The target is a ferric uptake regulator family protein from Sphingobacterium.

Target sequence: MELLAKRNYYVTFKRILETVHAAGHKLTRQREIIIQTICKLKIVDDVEQIWLRLKDEFDIALATIYSTIKLLCSLGLMGIRYQTDTRKRIYELANR

Starting binder: SEEERLERYYELGRRVVREGRSPEEALEEARRAGVTERELFAFIDGVEAEFEREVGRRDDFFELWDLLDDVFEGAEELLEEIRRRAQ

Modelled complex:
Amino acid sequence: MELLAKRNYYVTFKRILETVHAAGHKLTRQREIIIQTICKLKIVDDVEQIWLRLKDEFDIALATIYSTIKLLCSLGLMGIRYQTDTRKRIYELANR
Amino acid sequence: SEEERLERYYELGRRVVREGRSPEEALEEARRAGVTERELFAFIDGVEAEFEREVGRRDDFFELWDLLDDVFEGAEELLEEIRRRAQ
Repeated sequence: MELLAKRNYYVTFKRILETVHAAGHKLTRQREIIIQTICKLKIVDDVEQIWLRLKDEFDIALATIYSTIKLLCSLGLMGIRYQTDTRKRIYELANR
Repeated sequence: SEEERLERYYELGRRVVREGRSPEEALEEARRAGVTERELFAFIDGVEAEFEREVGRRDDFFELWDLLDDVFEGAEELLEEIRRRAQ
């Protein structure tokens, strides 16, 4: 189970990168790193948490993380769900 | 010791990625040496650690993906063998 989960993560990561590239968007170093982090998390309930995780090593702005999430949503790779028990917007990878 | 073998497999995994060594050969060596499930996951941890270091830093991205795919394919086969023998 754990080994399969690791493989599925890498397959998902590769597929997302290919889809973004095929749609005509540049795969900058920052975008690749943000997308990788999202693939590890699968569900993003705190975008600032991604930023806190990455900011010291990669000099990535919070706005860049939001713009990357918006890009993934626009391509159908992520969806938005409202979590009623916490009243927070959740971004999650699509089942595709 | 057990810890020493785990560290050796972790380093083997890192070297496969860093040096582009054949995953098939590395996994066959491990199989002949009687690799345990725990040791196999240490090898995978090493592969992942080096892959994580390379993400966003290398131009040969697709070559790195091919190597990773070979690692997981071979590791899944070996893991099944290890588990079959334990039954």

All structures and binding effects here are computed rather than measured, so they may not hold in reality.

What happens when R57Y puts a tyrosine in the binder's loop between helices 3 and 4? Predicted binding is about unchanged. Arg57 pairs with target Glu57 and rests on Phe58, but lies near the like-charged Arg29. Tyrosine instead packs against Arg29 and hydrogen-bonds to it, apparently an even trade.

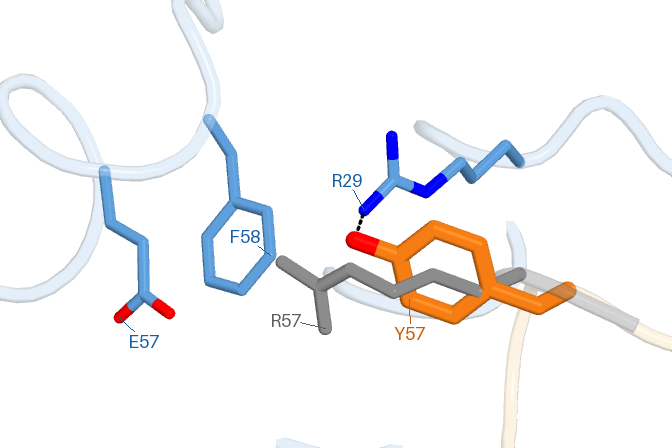
R57Y, with the old side chain in gray, the new one in orange, and target Arg29, Glu57 and Phe58 in blue. These views use one predicted model apiece and draw its polar contacts as dashes; some don't hold up in repeat predictions, and the text doesn't count them.

How does the neighboring loop position respond to G56V? The change is predicted to be harmless. Glycine's backbone hydrogen bond to target Arg29 gives way to valine packing against the same residue, with no net benefit.

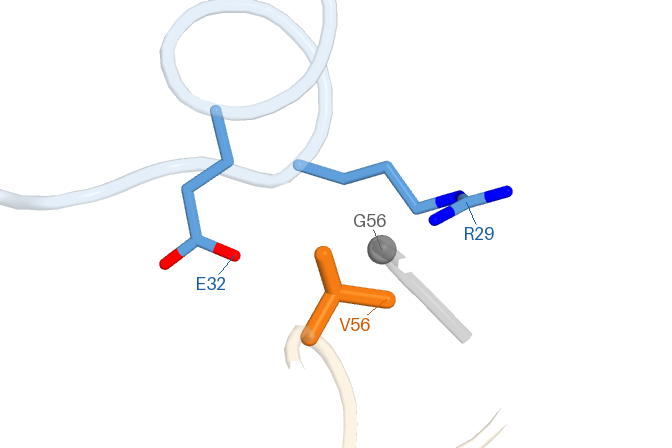
G56V beside target Arg29 and Glu32.

What if the loop's arginine becomes isoleucine, in R57I? Again, predicted binding is essentially unchanged. Isoleucine makes no lasting contact with the target, which suggests that arginine's attractions and its repulsion roughly cancel.

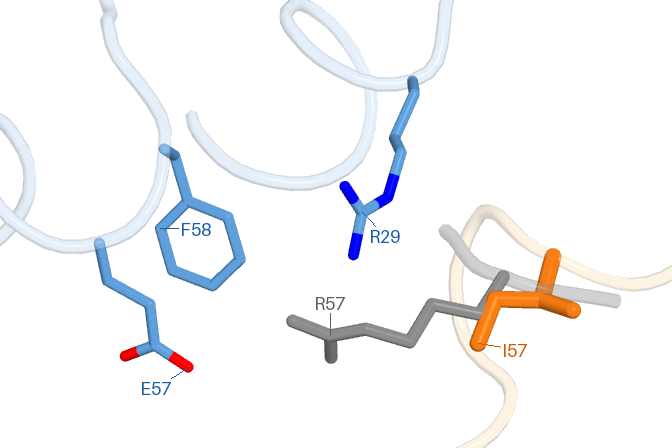
R57I with target Arg29, Glu57 and Phe58.

What does V55R do at the end of helix 3? Predicted binding is greatly reduced. Val55 lies against target Gln36, whereas the mutant cannot be placed reliably on the target. A long, positive side chain may fit poorly here, with target Arg29 nearby.

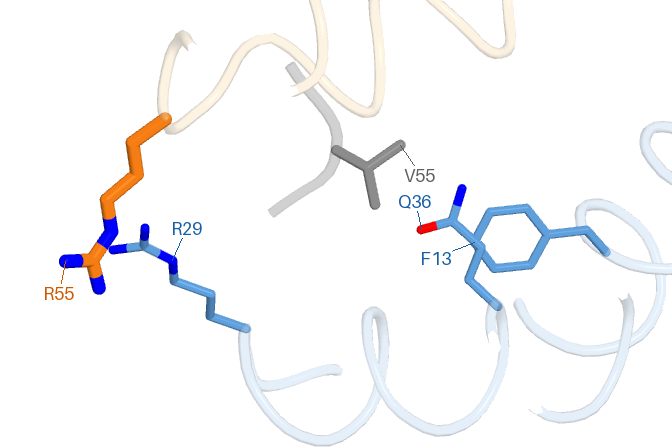
V55R, overlaid on the earlier design's pose, with target Phe13, Arg29 and Gln36.

How does E76Y fare in helix 4? It is predicted to be harmless. Glu76 packs against target Leu3 and Arg7 and forms a salt bridge with the latter. Tyrosine covers Leu3 and Leu4 instead, while binder Val55 gains target Phe13, so nonpolar contact may offset the lost charge pair.

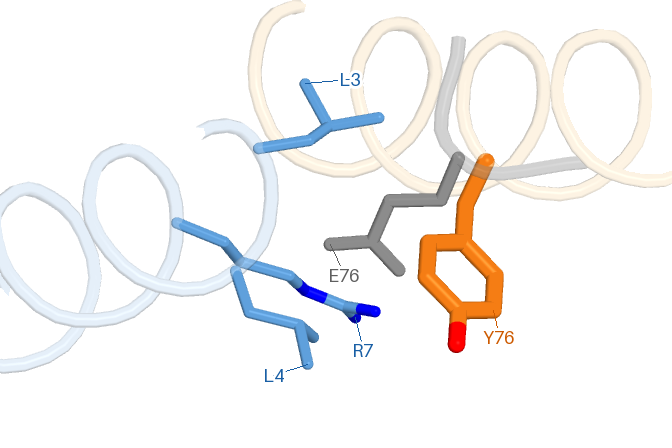
E76Y near target Leu3, Leu4 and Arg7.

Does a larger side chain next door, from A75L, make a difference? Predicted binding stays about the same. Leucine packs against target Leu3, which alanine only grazes, but the starting design remains the current lead.

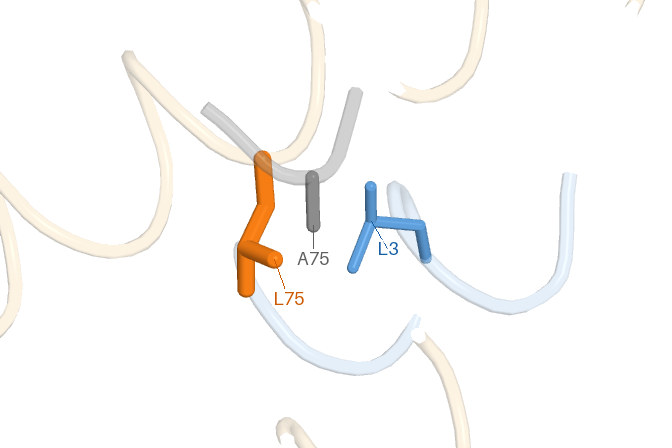
A75L beside target Leu3.

What comes of F41Y/L68R/E73R, spanning helices 3 and 4? The combination is predicted to be very harmful, and no dependable complex emerges. In the current lead, Phe41 rests on target Glu2 and Leu3, Leu68 on Tyr10, and Glu73 just reaches Arg7. The arginines could disrupt packing and repel Arg7, but no single change can be blamed.

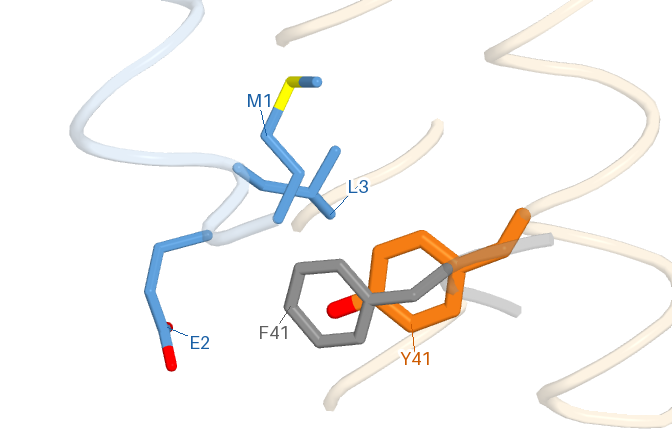
F41Y with target Met1, Glu2 and Leu3.

And if the acid at binder position 73 is shortened, in E73D? Predicted binding is improved. Where glutamate only brushes target Arg7, aspartate forms a salt bridge, probably because its shorter chain positions the charge better. This mutant becomes the current lead.

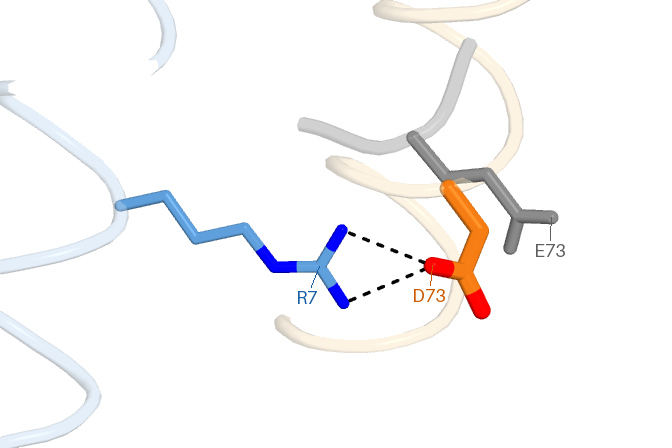
E73D beside target Arg7.

What follows when F72I swaps one hydrophobic residue for another in helix 4? Predicted binding is sharply reduced. Phe72 touches target Leu3, Lys6, Arg7 and Tyr10, and with isoleucine the binder's placement becomes uncertain. A smaller, branched side chain probably cannot fill the space that the flat ring occupies.

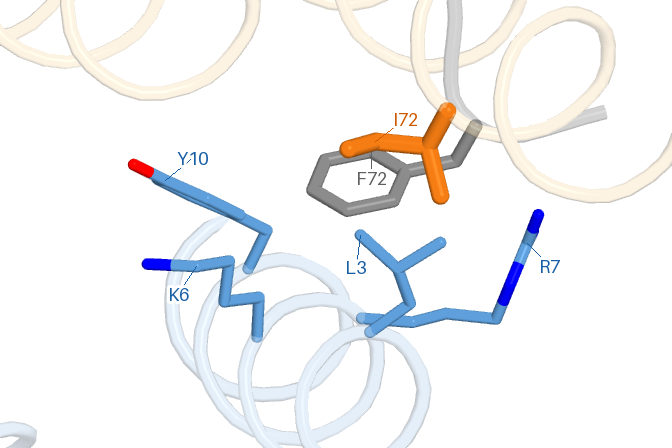
F72I among target Leu3, Lys6, Arg7 and Tyr10.

How about E48V, in helix 3? This change is predicted to be harmful. Glu48 packs against target Lys6 and Tyr10, making a salt bridge to the first and a hydrogen bond to the second. Valine keeps only the Tyr10 packing. Binder Glu52 takes over the hydrogen bond, but apparently cannot make up the loss.

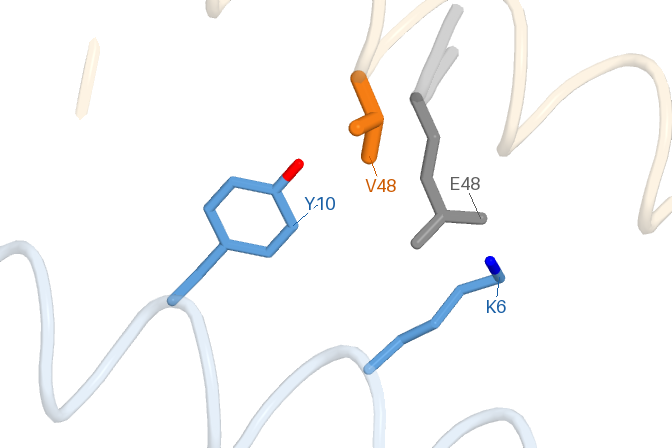
E48V with target Lys6 and Tyr10.

What is the effect of W65K, in helix 4? Predicted binding is reduced. Trp65 spreads over target Tyr10, Phe13, Lys14 and Leu17, while lysine reaches only Lys14. Binder Glu48 also loses its hydrogen bond to Tyr10. Despite new contacts elsewhere, uncovering this largely nonpolar patch seems costly.

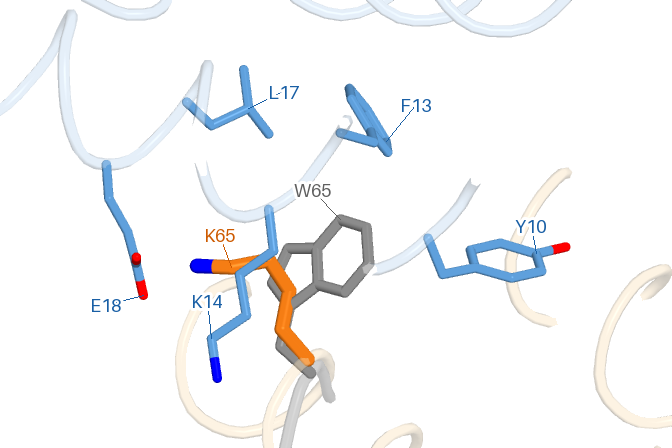
W65K with target Tyr10, Phe13, Lys14, Leu17 and Glu18.

Where does E48L/V55D/W65Y leave the binder? Its predicted binding is greatly reduced, with no trustworthy bound arrangement. The mutant removes the acid that pairs with target Lys6, puts a charge where valine meets Phe13 and Gln36, and shrinks the ring over Tyr10 and Phe13. Any of these could contribute.

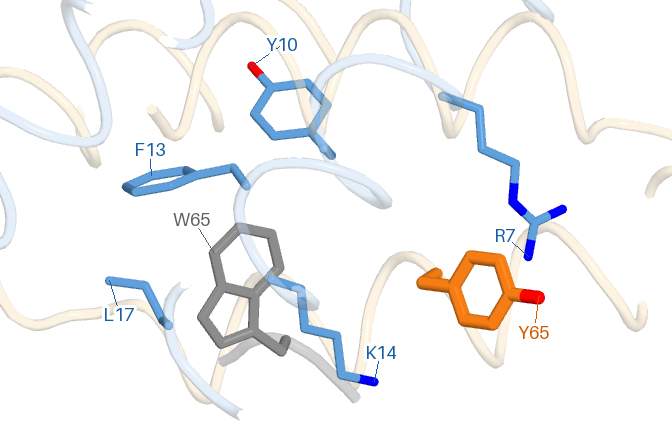
W65Y, overlaid on the earlier design's pose, with target Arg7, Tyr10, Phe13, Lys14 and Leu17.

What about F62Y/D73H/E76N, all in helix 4? Together they are predicted to be harmful. Positions 73 and 76 both lose their salt bridges to target Arg7, and Tyr62 only skims target Glu18, where phenylalanine packs. Binder Asp69 switches from target Lys14 to Arg7. Lost charge pairing is a plausible cause, though the changes are not separated.

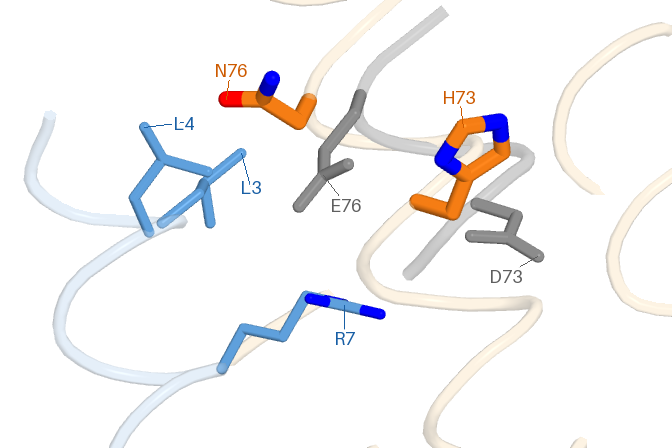
E76N and D73H near target Leu3, Leu4 and Arg7.

Does F61L, early in helix 4, matter? It is predicted to be helpful and joins the current lead. Both side chains only graze target Leu17 and Glu32, so local contacts do not explain the gain. Elsewhere, binder Phe51 picks up target Phe13, and binder Asp69 trades Lys14 for Arg7.

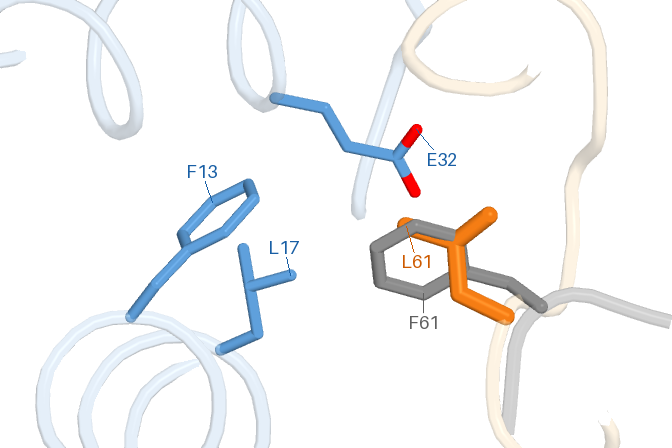
F61L with target Phe13, Leu17 and Glu32.

What if the binder's tryptophan becomes leucine, in W65L? Predicted binding is improved, and the change is kept. Unlike lysine, leucine preserves the packing against target Tyr10, Phe13 and Lys14. Its smaller size may let neighbors settle closer: binder Leu61 now packs against target Leu17, and binder Asp66 pairs with Lys14.

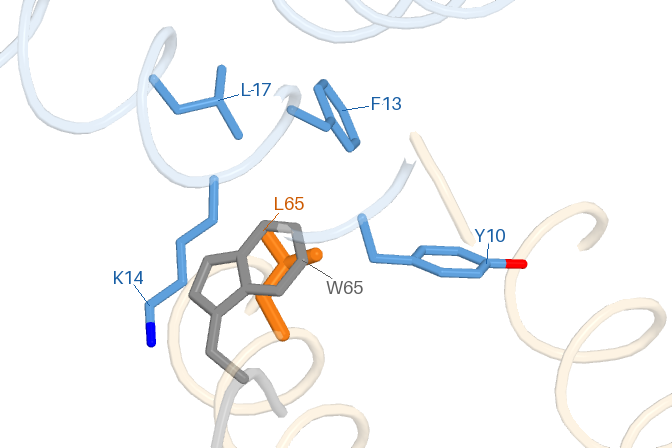
W65L among target Tyr10, Phe13, Lys14 and Leu17.

How does D69Y, one helical turn along, turn out? It is predicted to be very harmful. In the current lead, Asp69 has a salt bridge to target Lys14 and a backbone hydrogen bond with Arg7. Tyrosine replaces these with packing against Arg7 and Val11, and binder Arg57 and Glu76 lose their salt bridges too. Bulk seems a poor substitute for charge here.

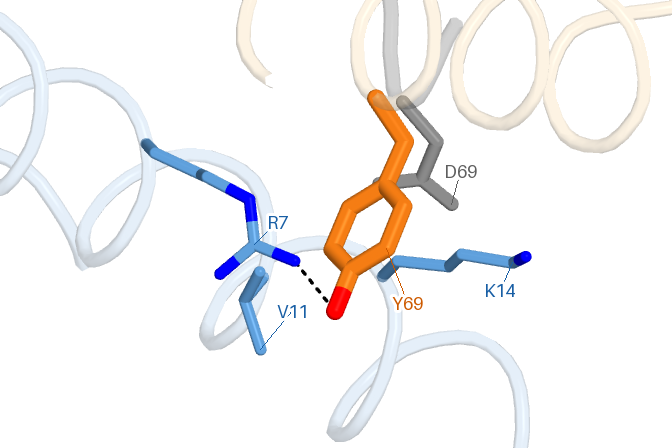
D69Y with target Arg7, Val11 and Lys14.

What results from G56N/L68M/D73W, in the loop and helix 4? Predicted binding is improved, making this mutant the current lead. Where glycine has only glancing contacts, Asn56 makes a backbone hydrogen bond with target Arg29 and packs against Ile33 and Phe58. Binder Asp59 also gains a salt bridge to Arg29. Met68 stays on target Tyr10, while Trp73 gives up the Arg7 salt bridge. The loop's gains may outweigh the losses, but credit belongs to the set.

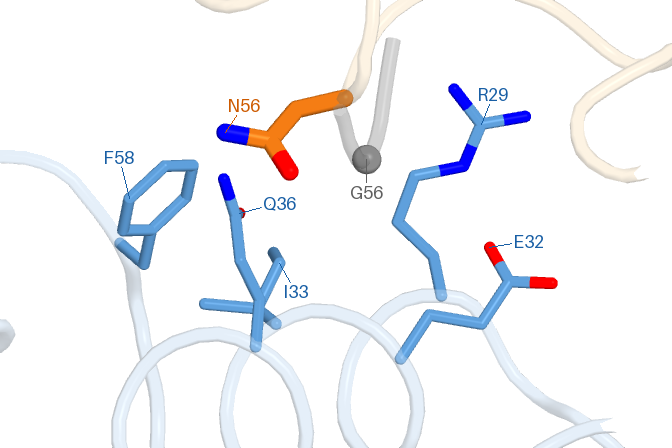
G56N with target Arg29, Glu32, Ile33, Gln36 and Phe58.

What does a proline do to the loop, in D59P? It leaves predicted binding about unchanged and is not kept. The salt bridge to target Arg29 disappears, as does binder Asn56's packing against target Ile33, so neither appears essential.

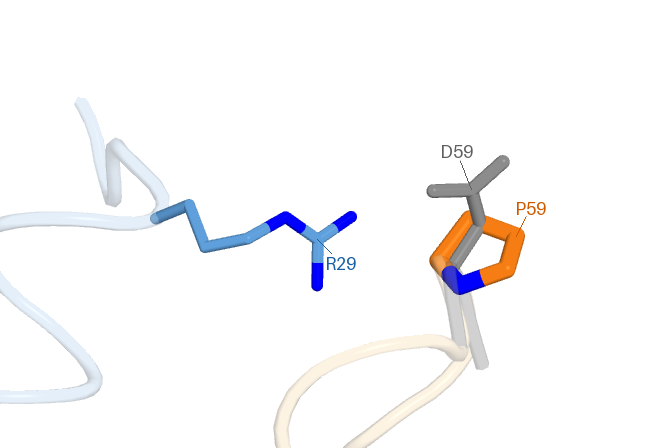
D59P beside target Arg29.

How does helix 3 take F41E? The change is predicted to be harmless, and the current lead stands. Packing against target Glu2 and Leu3 is lost at this position, but binder Glu41, Leu40 and Leu79 all meet target Met1, which may compensate.

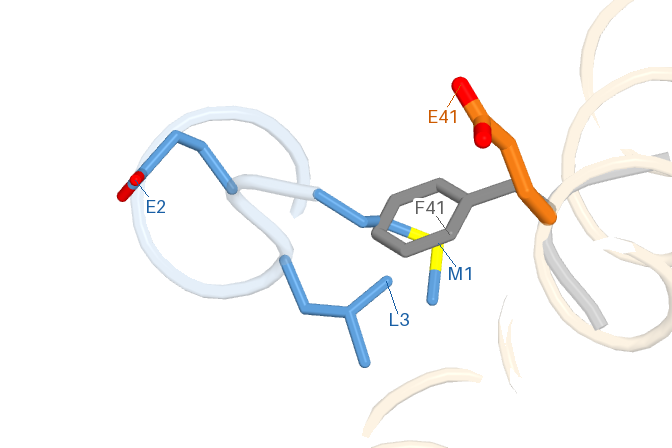
F41E near target Met1, Glu2 and Leu3.

The best design carries G56N/F61L/W65L/L68M/E73W relative to the start. Its predicted binding is greatly improved, and its interface is modelled with confidence.

Final binder: SEEERLERYYELGRRVVREGRSPEEALEEARRAGVTERELFAFIDGVEAEFEREVNRRDDLFELLDLMDDVFWGAEELLEEIRRRAQ

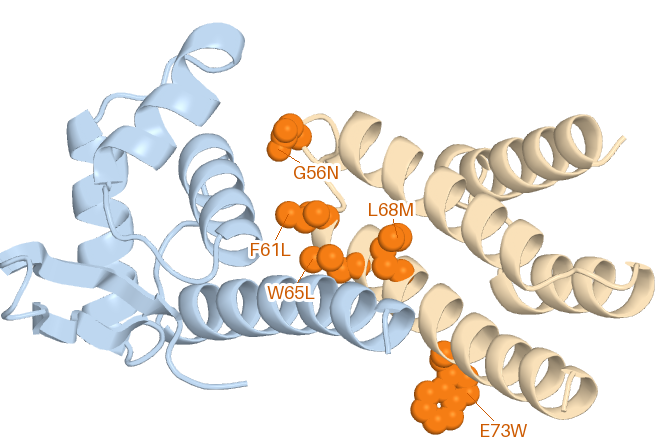
The whole final complex, with the target in pale blue, the binder in pale orange, and side chains that differ from the start as orange spheres.

The predictions favor a binder that lays a nonpolar surface along target Leu3, Tyr10, Phe13 and Leu17. On the binder, that means phenylalanine rather than isoleucine at 72, leucines rather than large rings at 61 and 65, and valine at 55, with Ile44, Phe51, Met68 and Leu79 completing the surface. Around it, they favor acids facing the target's positive residues, especially Glu48 for Lys6 and Asp69 near Arg7 and Lys14. Aspartate at 73 is preferred to glutamate, though the best design has tryptophan there alongside Asn56 and Met68.

Binder positions 41, 57, 59, 75 and 76 tolerate the single changes tried, so not every salt bridge is needed. The changes to avoid, on these predictions, are a positive charge at 55 or 65, loss of the ring at 72, and a hydrophobic or aromatic residue in place of the acid at 48 or 69.